# Designing a minibinder for a P-II nitrogen regulator

A phenylalanine rises from a β-strand near the start of our target, its ring facing a helix of the binder. The target is a P-II family nitrogen regulator from Candidatus Epulonipiscium sp., and the binder is a 93-residue miniprotein that also lays a strand alongside the target's C-terminal strand. Every structure here is computed, and every verdict on binding comes from a predicted interface score rather than a measurement.

Target sequence: MTKGYVLFIILNHVKDVKRVMSILKKYGAQATMMDTLGAASLYEKQEAYDTMIAGRRQSLGQGKKYNKTIFTVLSTEEAVVKIMDEVEEYLGITPDSLGRGFLFTIPMYTFRGIQK

Starting binder: GESESEAELETPDHKLEAKLRLDEDDGTYTAEVKIYKKGDGKLEPLDTFTVSAKSPEDLERKAQERLASSSIVAALLALVALKIAIDLIQNSS

Co-folded model of the target and the binder:
Amino acid sequence: MTKGYVLFIILNHVKDVKRVMSILKKYGAQATMMDTLGAASLYEKQEAYDTMIAGRRQSLGQGKKYNKTIFTVLSTEEAVVKIMDEVEEYLGITPDSLGRGFLFTIPMYTFRGIQK
Amino acid sequence: GESESEAELETPDHKLEAKLRLDEDDGTYTAEVKIYKKGDGKLEPLDTFTVSAKSPEDLERKAQERLASSSIVAALLALVALKIAIDLIQNSS
Repeated sequence: MTKGYVLFIILNHVKDVKRVMSILKKYGAQATMMDTLGAASLYEKQEAYDTMIAGRRQSLGQGKKYNKTIFTVLSTEEAVVKIMDEVEEYLGITPDSLGRGFLFTIPMYTFRGIQK
Repeated sequence: GESESEAELETPDHKLEAKLRLDEDDGTYTAEVKIYKKGDGKLEPLDTFTVSAKSPEDLERKAQERLASSSIVAALLALVALKIAIDLIQNSS
């Protein structure tokens, strides 16, 4: 039985972090932000697909943009959908457009933290 | 002394465990991370590793670098487990 959801929001541009964090705060969601080093291959594949086109632009990535990953743990599917809808609208993500990010959610059957 | 925390996540395809220890005398964080794949009612070990650092930020960075060649979903979930363990130790006193 699903106990909750982890929602991942992967952003192409650092400039979008503040608005996404504001959206999460609006829904009472606590969010964690991290650099996307572990997900770099996902972003590289996405850029390669987008840029079979701008493959030469990869040489222009002189550190001006960061890929950031934000995650939040949510207790209900309703919260997930509301947040995804608003974040996707902000980032321009539609069924026909990749927009400025990538979102997905994974149900959790258990999660627990134990202190000493 | 020593402080400890543990986080465990279970999803349809994976189980993730992070055990974090803080040596309060020298300030070293040590995390043991275990990643399992689920299938046919069984857990298959995918990875186990230990990282140590003098700050939570460096601990996360080292874990992220160690996970760079892993499945993206498994790596992200492992980092969630680690962050939960870090938050528990930092928020408990």

Each variant makes one or more swaps in the template, meaning the best binder so far.

## The loop after the first strand, and the helix nearby

Problem: Binder Thr11, in the loop after the first strand, rests against target Ile106. What does Thr11Trp do?

Solution: The modelled interface deteriorates sharply, and no reliable binding pose emerges. The indole ring is probably too bulky for a spot so close to the paired strands.

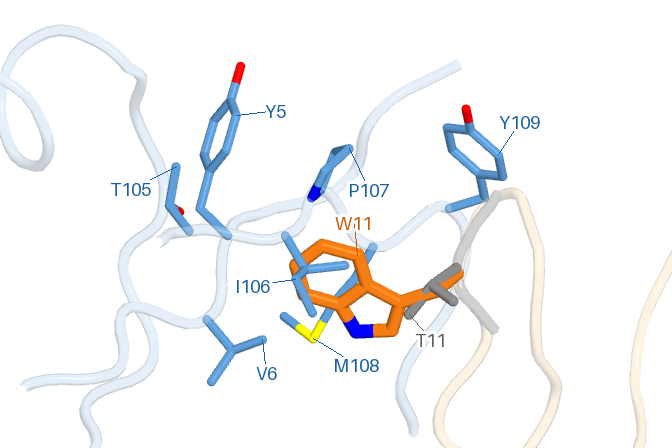
Thr11Trp laid onto the template's pose near target Ile106 and Tyr109, with the old side chain gray, the new one orange and target residues blue. The close-ups each come from a single predicted structure, whose polar contacts are dashed; the text counts only contacts that most of the models share.

Problem: Binder Glu10 pairs its backbone with target Tyr109 and Thr110, and also hydrogen-bonds to and packs against Thr110. Binder Pro12 lies against target Pro107 and Tyr109. How do Glu10Leu and Pro12Phe fare together?

Solution: The predicted effect is strongly negative, with no dependable placement of the binder. Leucine has no side-chain hydrogen bond to offer and phenylalanine may crowd the loop, but either swap could be responsible.

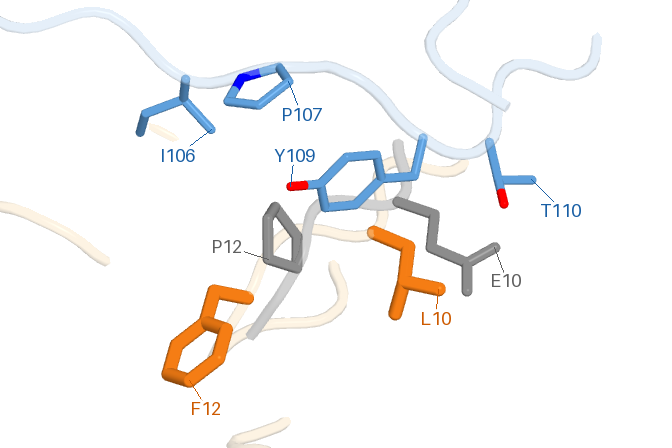
Glu10Leu and Pro12Phe beside target Pro107, Tyr109 and Thr110.

Problem: Leu77, on the binder's second helix, contacts target Phe8 and Ile106. Does Leu77Ile, a change to its isomer, matter?

Solution: It is expected to hurt. Ile77 keeps Ile106 but loses Phe8, while binder Val73 picks up target Tyr49. Branching closer to the backbone seems to suit this hydrophobic patch less well.

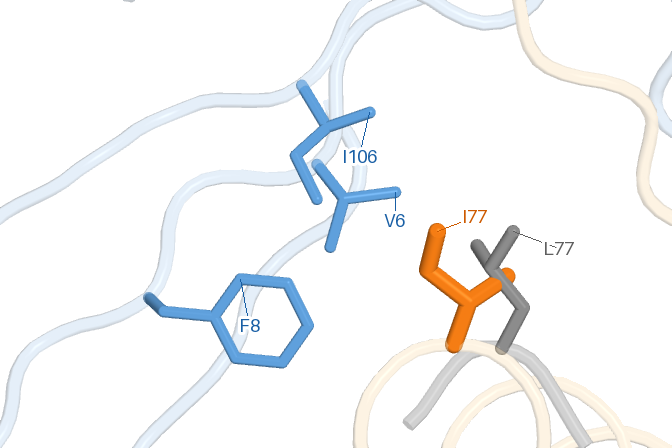
Leu77Ile with target Val6, Phe8 and Ile106.

Problem: Back at binder Thr11, which touches target Ile106, what comes of Thr11Leu?

Solution: This variant is far inferior by the score and has no trustworthy pose. Since tryptophan does the same, the position may need threonine's compact shape or its hydroxyl.

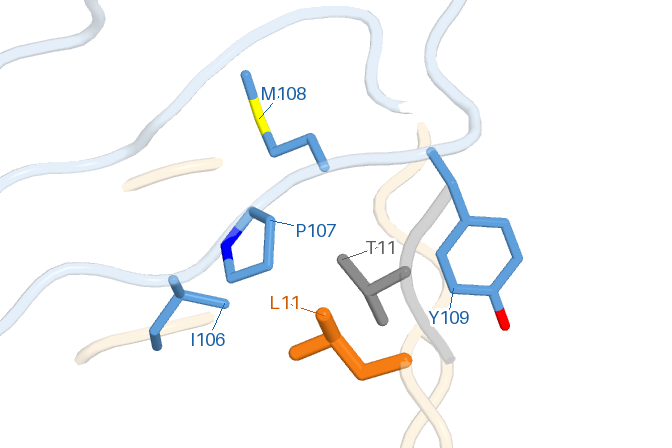
Thr11Leu near target Ile106, Pro107 and Met108.

Problem: Binder Pro12 sits against target Pro107 and Tyr109. What happens with Pro12Glu alone?

Solution: The modelled interface improves, and Glu12 enters the template. It keeps Tyr109 and gives up Pro107. Elsewhere, binder Ala75 meets target Leu42, while binder Gln64 and Ser92 stop packing on target Leu37 and Gln115. Removing proline's backbone constraint may let the loop settle, though the contacts offer no clear explanation.

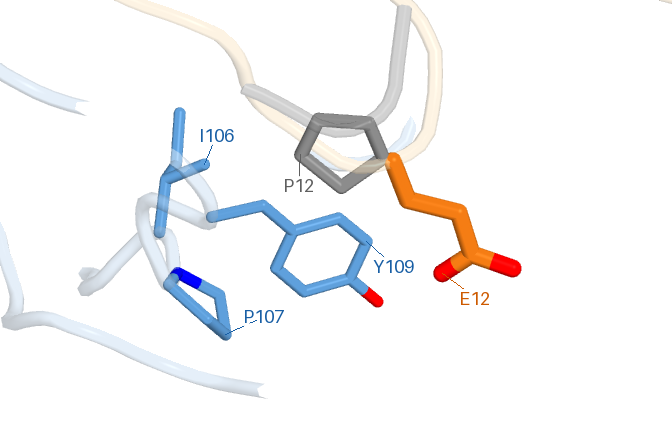
Pro12Glu beside target Ile106, Pro107 and Tyr109.

Problem: Leu76, on the binder's second helix, lies on target Phe8 and Phe104. What is the effect of Leu76Lys?

Solution: It is expected to hurt badly, and the prediction finds no convincing pose. Lysine would probably bury a charge against aromatic rings where leucine needs no polar partner.

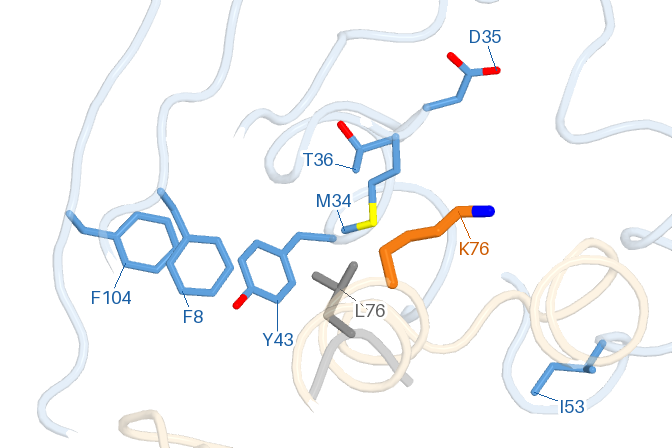
Leu76Lys among target Phe8, Met34, Thr36 and Phe104.

Problem: Binder Glu12 touches target Tyr109, while Leu16, on the binder's second strand, has no lasting target contact. What follows from Glu12Pro with Leu16Phe?

Solution: The modelled interface deteriorates greatly. Pro12 again contacts Pro107 and Tyr109, Phe16 stays off the target, and binder Gln64 and Ala75 lose target Gly38 and Leu42. The direction agrees with the earlier preference for glutamate, but Phe16 may contribute by disturbing the binder's fold.

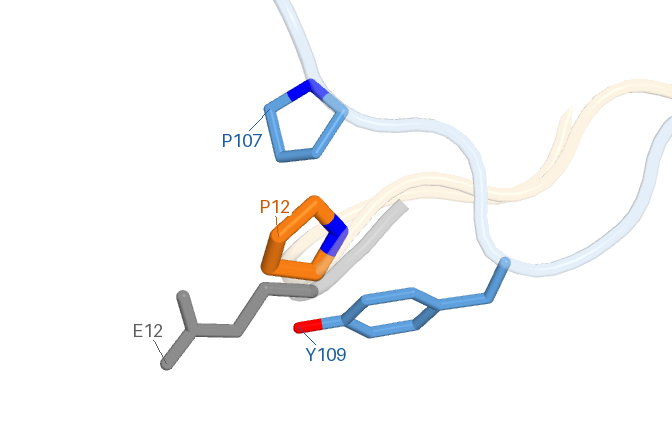
Glu12Pro next to target Pro107 and Tyr109.

## The helices and the strand beside them

Problem: Ser69, on the binder's first helix, grazes target Lys45, and Ile84, on the second, contacts target Phe111. How does Ser69Arg plus Ile84Thr compare?

Solution: The predicted effect is positive, so both swaps are kept. Arg69 has no stable target contact, Thr84 still meets Phe111, and binder Leu9 now packs on that ring too. Binder Glu10 loses a hydrogen bond to target Thr110, and Gln64 and Ala75 lose target Gly38 and Leu42. The smaller threonine may make room around Phe111, but neither swap is tested alone.

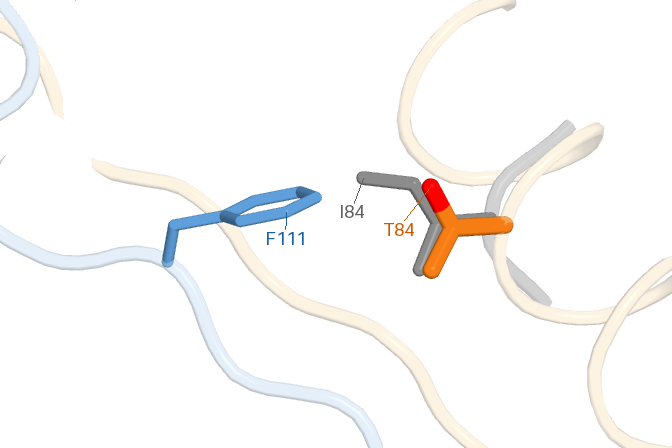
Ile84Thr against target Phe111.

Problem: Glu4, on the binder's first strand, pairs its backbone with target Lys116. Does Glu4Gln make a difference?

Solution: The score is essentially level, and the template keeps Glu4. Gln4 makes the same backbone bond, although binder Gln64 loses its bond to target Asp35. A main-chain contact plausibly has little need of the charge.

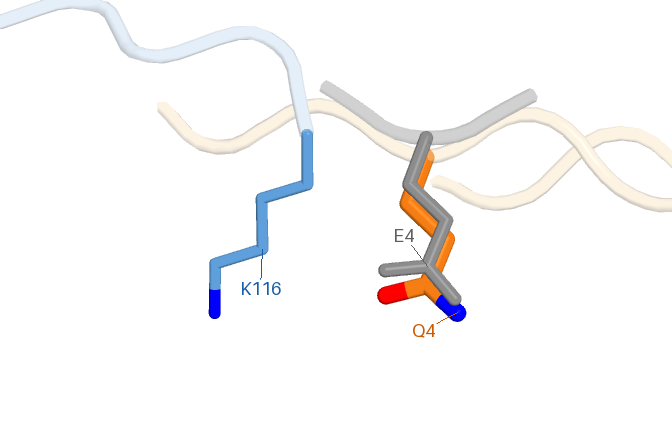
Glu4Gln beside target Lys116.

Problem: Binder Leu77 spans target Phe8 and Ile106. What does an aromatic ring do here, in Leu77Phe?

Solution: The predicted effect is heavily negative, leaving the binder's placement uncertain. Together with the isoleucine result, this suggests a space that selects for leucine's shape as well as its hydrophobicity.

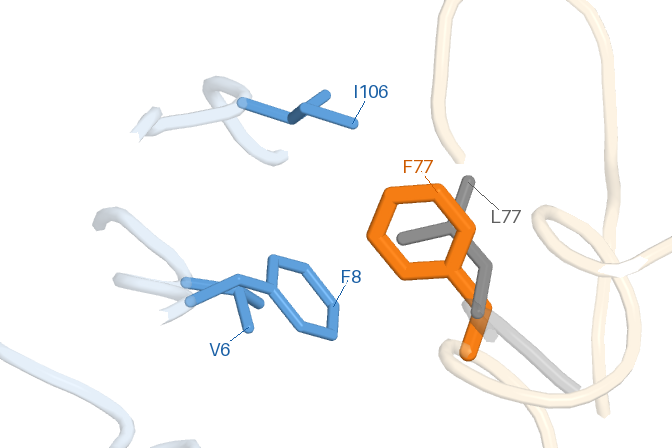
Leu77Phe with target Val6, Phe8 and Ile106.

Problem: Ile72, early in the binder's second helix, touches target Leu42 and Ala48. How does Ile72Tyr fare?

Solution: It is superior by the score and becomes the template. Tyr72 packs against target Tyr43 and Phe104. The longer, flat side chain appears to reach aromatic surface that isoleucine leaves uncovered.

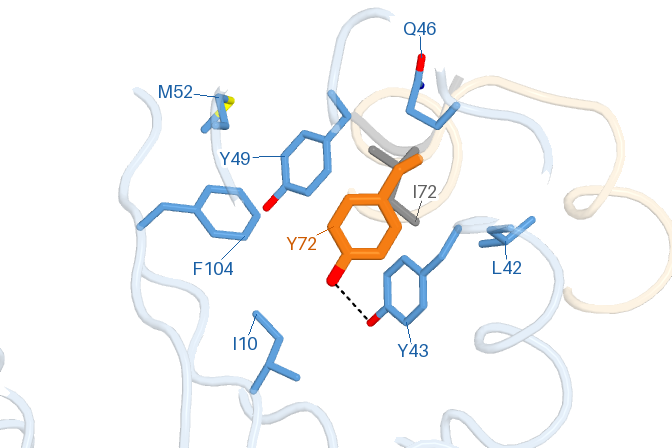
Ile72Tyr among target Leu42, Tyr43, Tyr49 and Phe104.

Problem: Leu9, on the binder's first strand, leans on target Phe111. What is the result of Leu9Gly?

Solution: The modelled interface deteriorates severely, with no credible pose. Glycine removes the hydrophobic contact and favors β-structure poorly, so it may loosen the strand pairing as well.

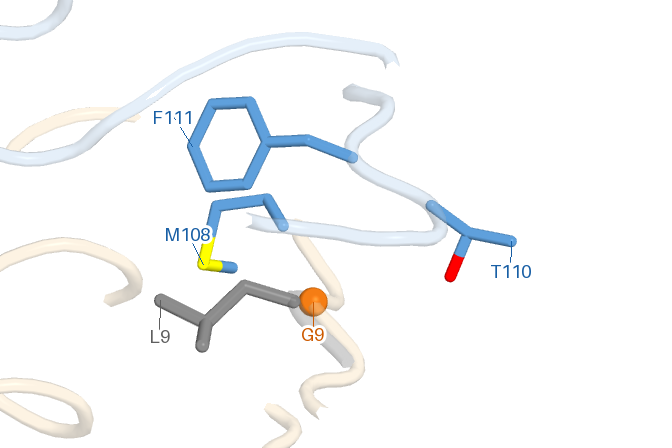
Leu9Gly near target Met108, Thr110 and Phe111.

Problem: Ala7, on the binder's first strand, brushes target Arg112 and Gly113, while binder Leu77 contacts target Phe8 and Ile106. What do Ala7Leu and Leu77Gln do together?

Solution: The pair is expected to hurt a great deal, and the binder has no well-defined position. A polar amide is a likely misfit in the hydrophobic patch, but Leu7 could also crowd the paired strands.

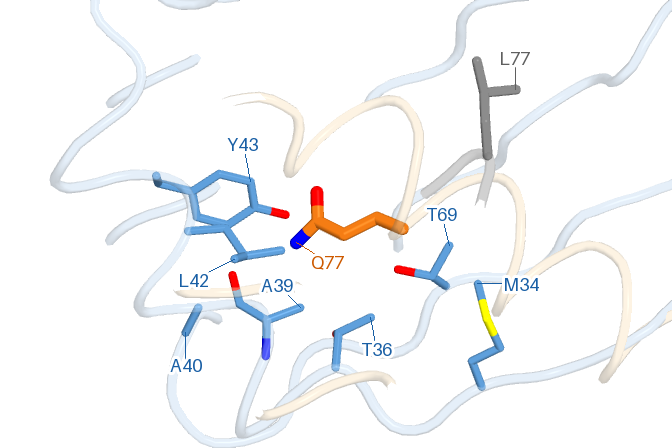
Leu77Gln laid onto the template's pose, with target Met34, Thr36, Leu42 and Tyr43.

Problem: Binder Glu6 pairs its backbone with target Ile114 and forms a salt bridge with target Lys116. Binder Ala7 lightly touches target Arg112 and Gly113, and binder Arg69 grazes target Leu42. What about Glu6Lys, Ala7Leu and Arg69Trp?

Solution: The variant is much inferior by the score, and its pose is unresolved. Lys6 would put a positive charge near Lys116. Ala7Leu is also suspect, since the previous variant shares it, but no swap is isolated.

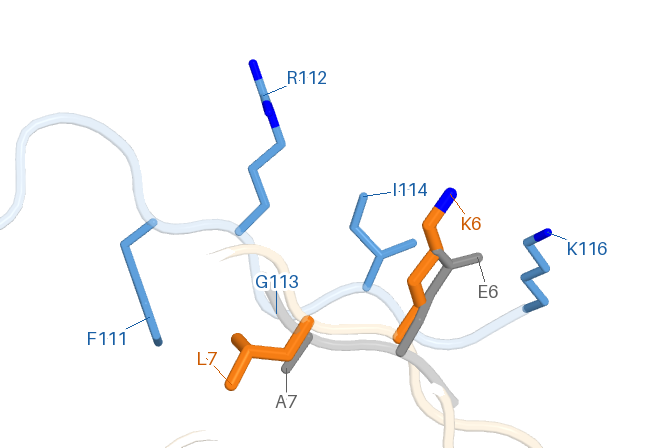
Glu6Lys and Ala7Leu facing target Arg112, Gly113, Ile114 and Lys116.

Problem: Binder Glu6 has those same links to target Ile114 and Lys116. Lys15, on the binder's second strand, has no regular target contact, and Gln64, on its first helix, hydrogen-bonds to the backbone of target Asp35. How do Glu6Ser, Lys15His and Gln64Asn fare?

Solution: The set is expected to help, and all three join the template. Ser6 keeps the backbone bond without the salt bridge, His15 stays off the target, and Asn64 holds Asp35 while adding target Tyr66. Binder Tyr72 gains target Ile53, and Leu76 gains target Thr36. Binder Glu10 gains packing on target Tyr109 but loses its backbone bond and packing with Thr110. The shorter amide may seat the helices more closely, though the credit cannot be divided.

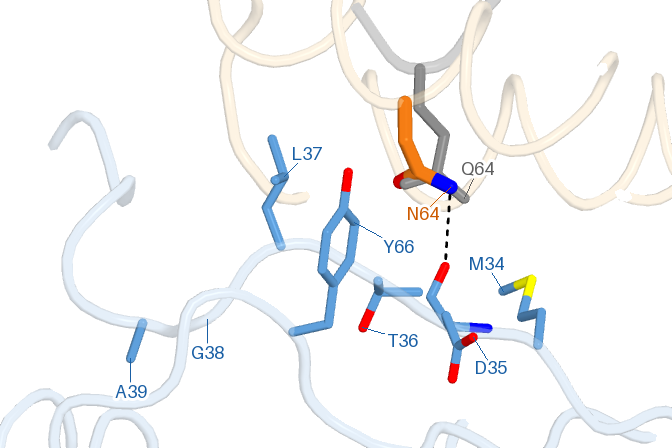
Gln64Asn near target Asp35, Leu37 and Tyr66.

## The binder's third and fourth strands

Problem: Tyr29, on the binder's third strand, makes no consistent contact with the target. What does Tyr29Trp change?

Solution: The predicted effect is neutral, and Tyr29 stays. Trp29 is likewise clear of the target, which probably explains the result, although binder Glu10 regains its backbone bond to target Thr110.

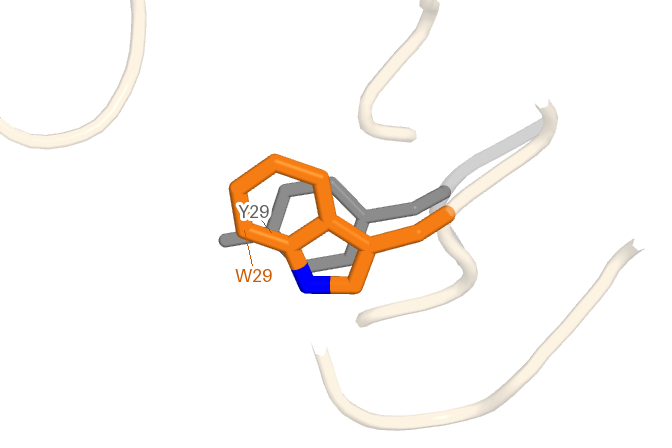
Tyr29Trp, with no target residue near enough to draw.

Problem: Binder Asp26 in a loop, Gly39 on the third strand and Leu43 on the fourth all lack persistent target contacts. What comes of Asp26Thr, Gly39Arg and Leu43Phe?

Solution: The modelled interface holds about steady, so the template is unchanged. None of the new residues engages the target. At target Tyr109, binder Glu12 gains a hydrogen bond while Glu10 loses its packing.

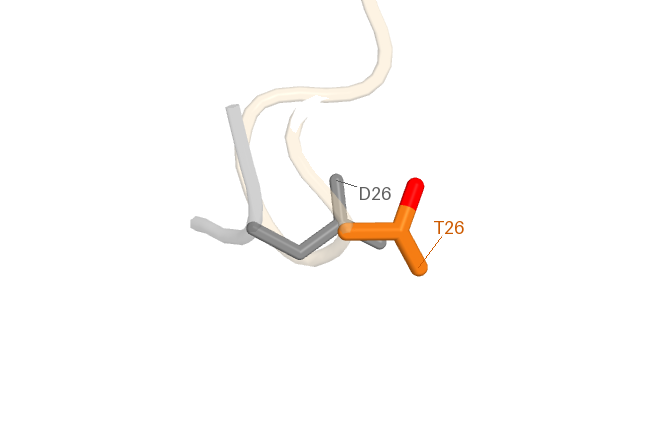
Asp26Thr, with no target residue within drawing range.

## The whole interface

The best design carries Glu6Ser, Pro12Glu, Lys15His, Gln64Asn, Ser69Arg, Ile72Tyr and Ile84Thr. It is far superior to the start by the score, and its interface is predicted with confidence.

Final binder: GESESSAELETEDHHLEAKLRLDEDDGTYTAEVKIYKKGDGKLEPLDTFTVSAKSPEDLERKANERLARSSYVAALLALVALKTAIDLIQNSS

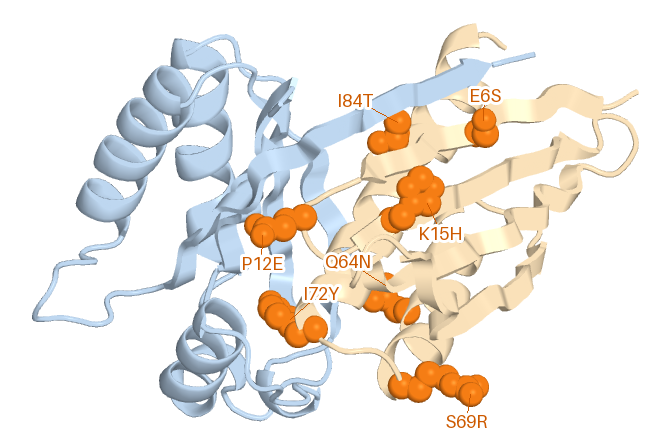
The final complex, with the target pale blue, the binder pale orange and side chains that differ from the start as orange spheres.

The predictions favor a binder strand that pairs with target Tyr109 through Lys116, using the backbone at binder positions 4, 6, 8 and 10. The charge at 4 and the salt bridge at 6 appear dispensable. Side chains matter more at binder Leu9, on target Phe111, and at the compact Thr11, on target Ile106. Glutamate is preferred to proline at binder position 12, beside target Tyr109.

On the second helix, the predictions favor leucines at 76 and 77 over target Phe8, and a tyrosine at 72 reaching target Leu42, Ile53 and Phe104. Binder Leu79, Val80 and Lys83 extend the contact across target Met34 and Phe71, though none is varied. Binder Asn64 at target Asp35 and Thr84 at target Phe111 are compatible with a good predicted interface, but their separate contributions are unknown.

The swaps the predictions advise against are glycine at binder position 9, large hydrophobic residues at 11, lysine at 76, and isoleucine or phenylalanine at 77. Leucine at 7, lysine at 6 and glutamine at 77 also deserve caution, although they appear only in combinations.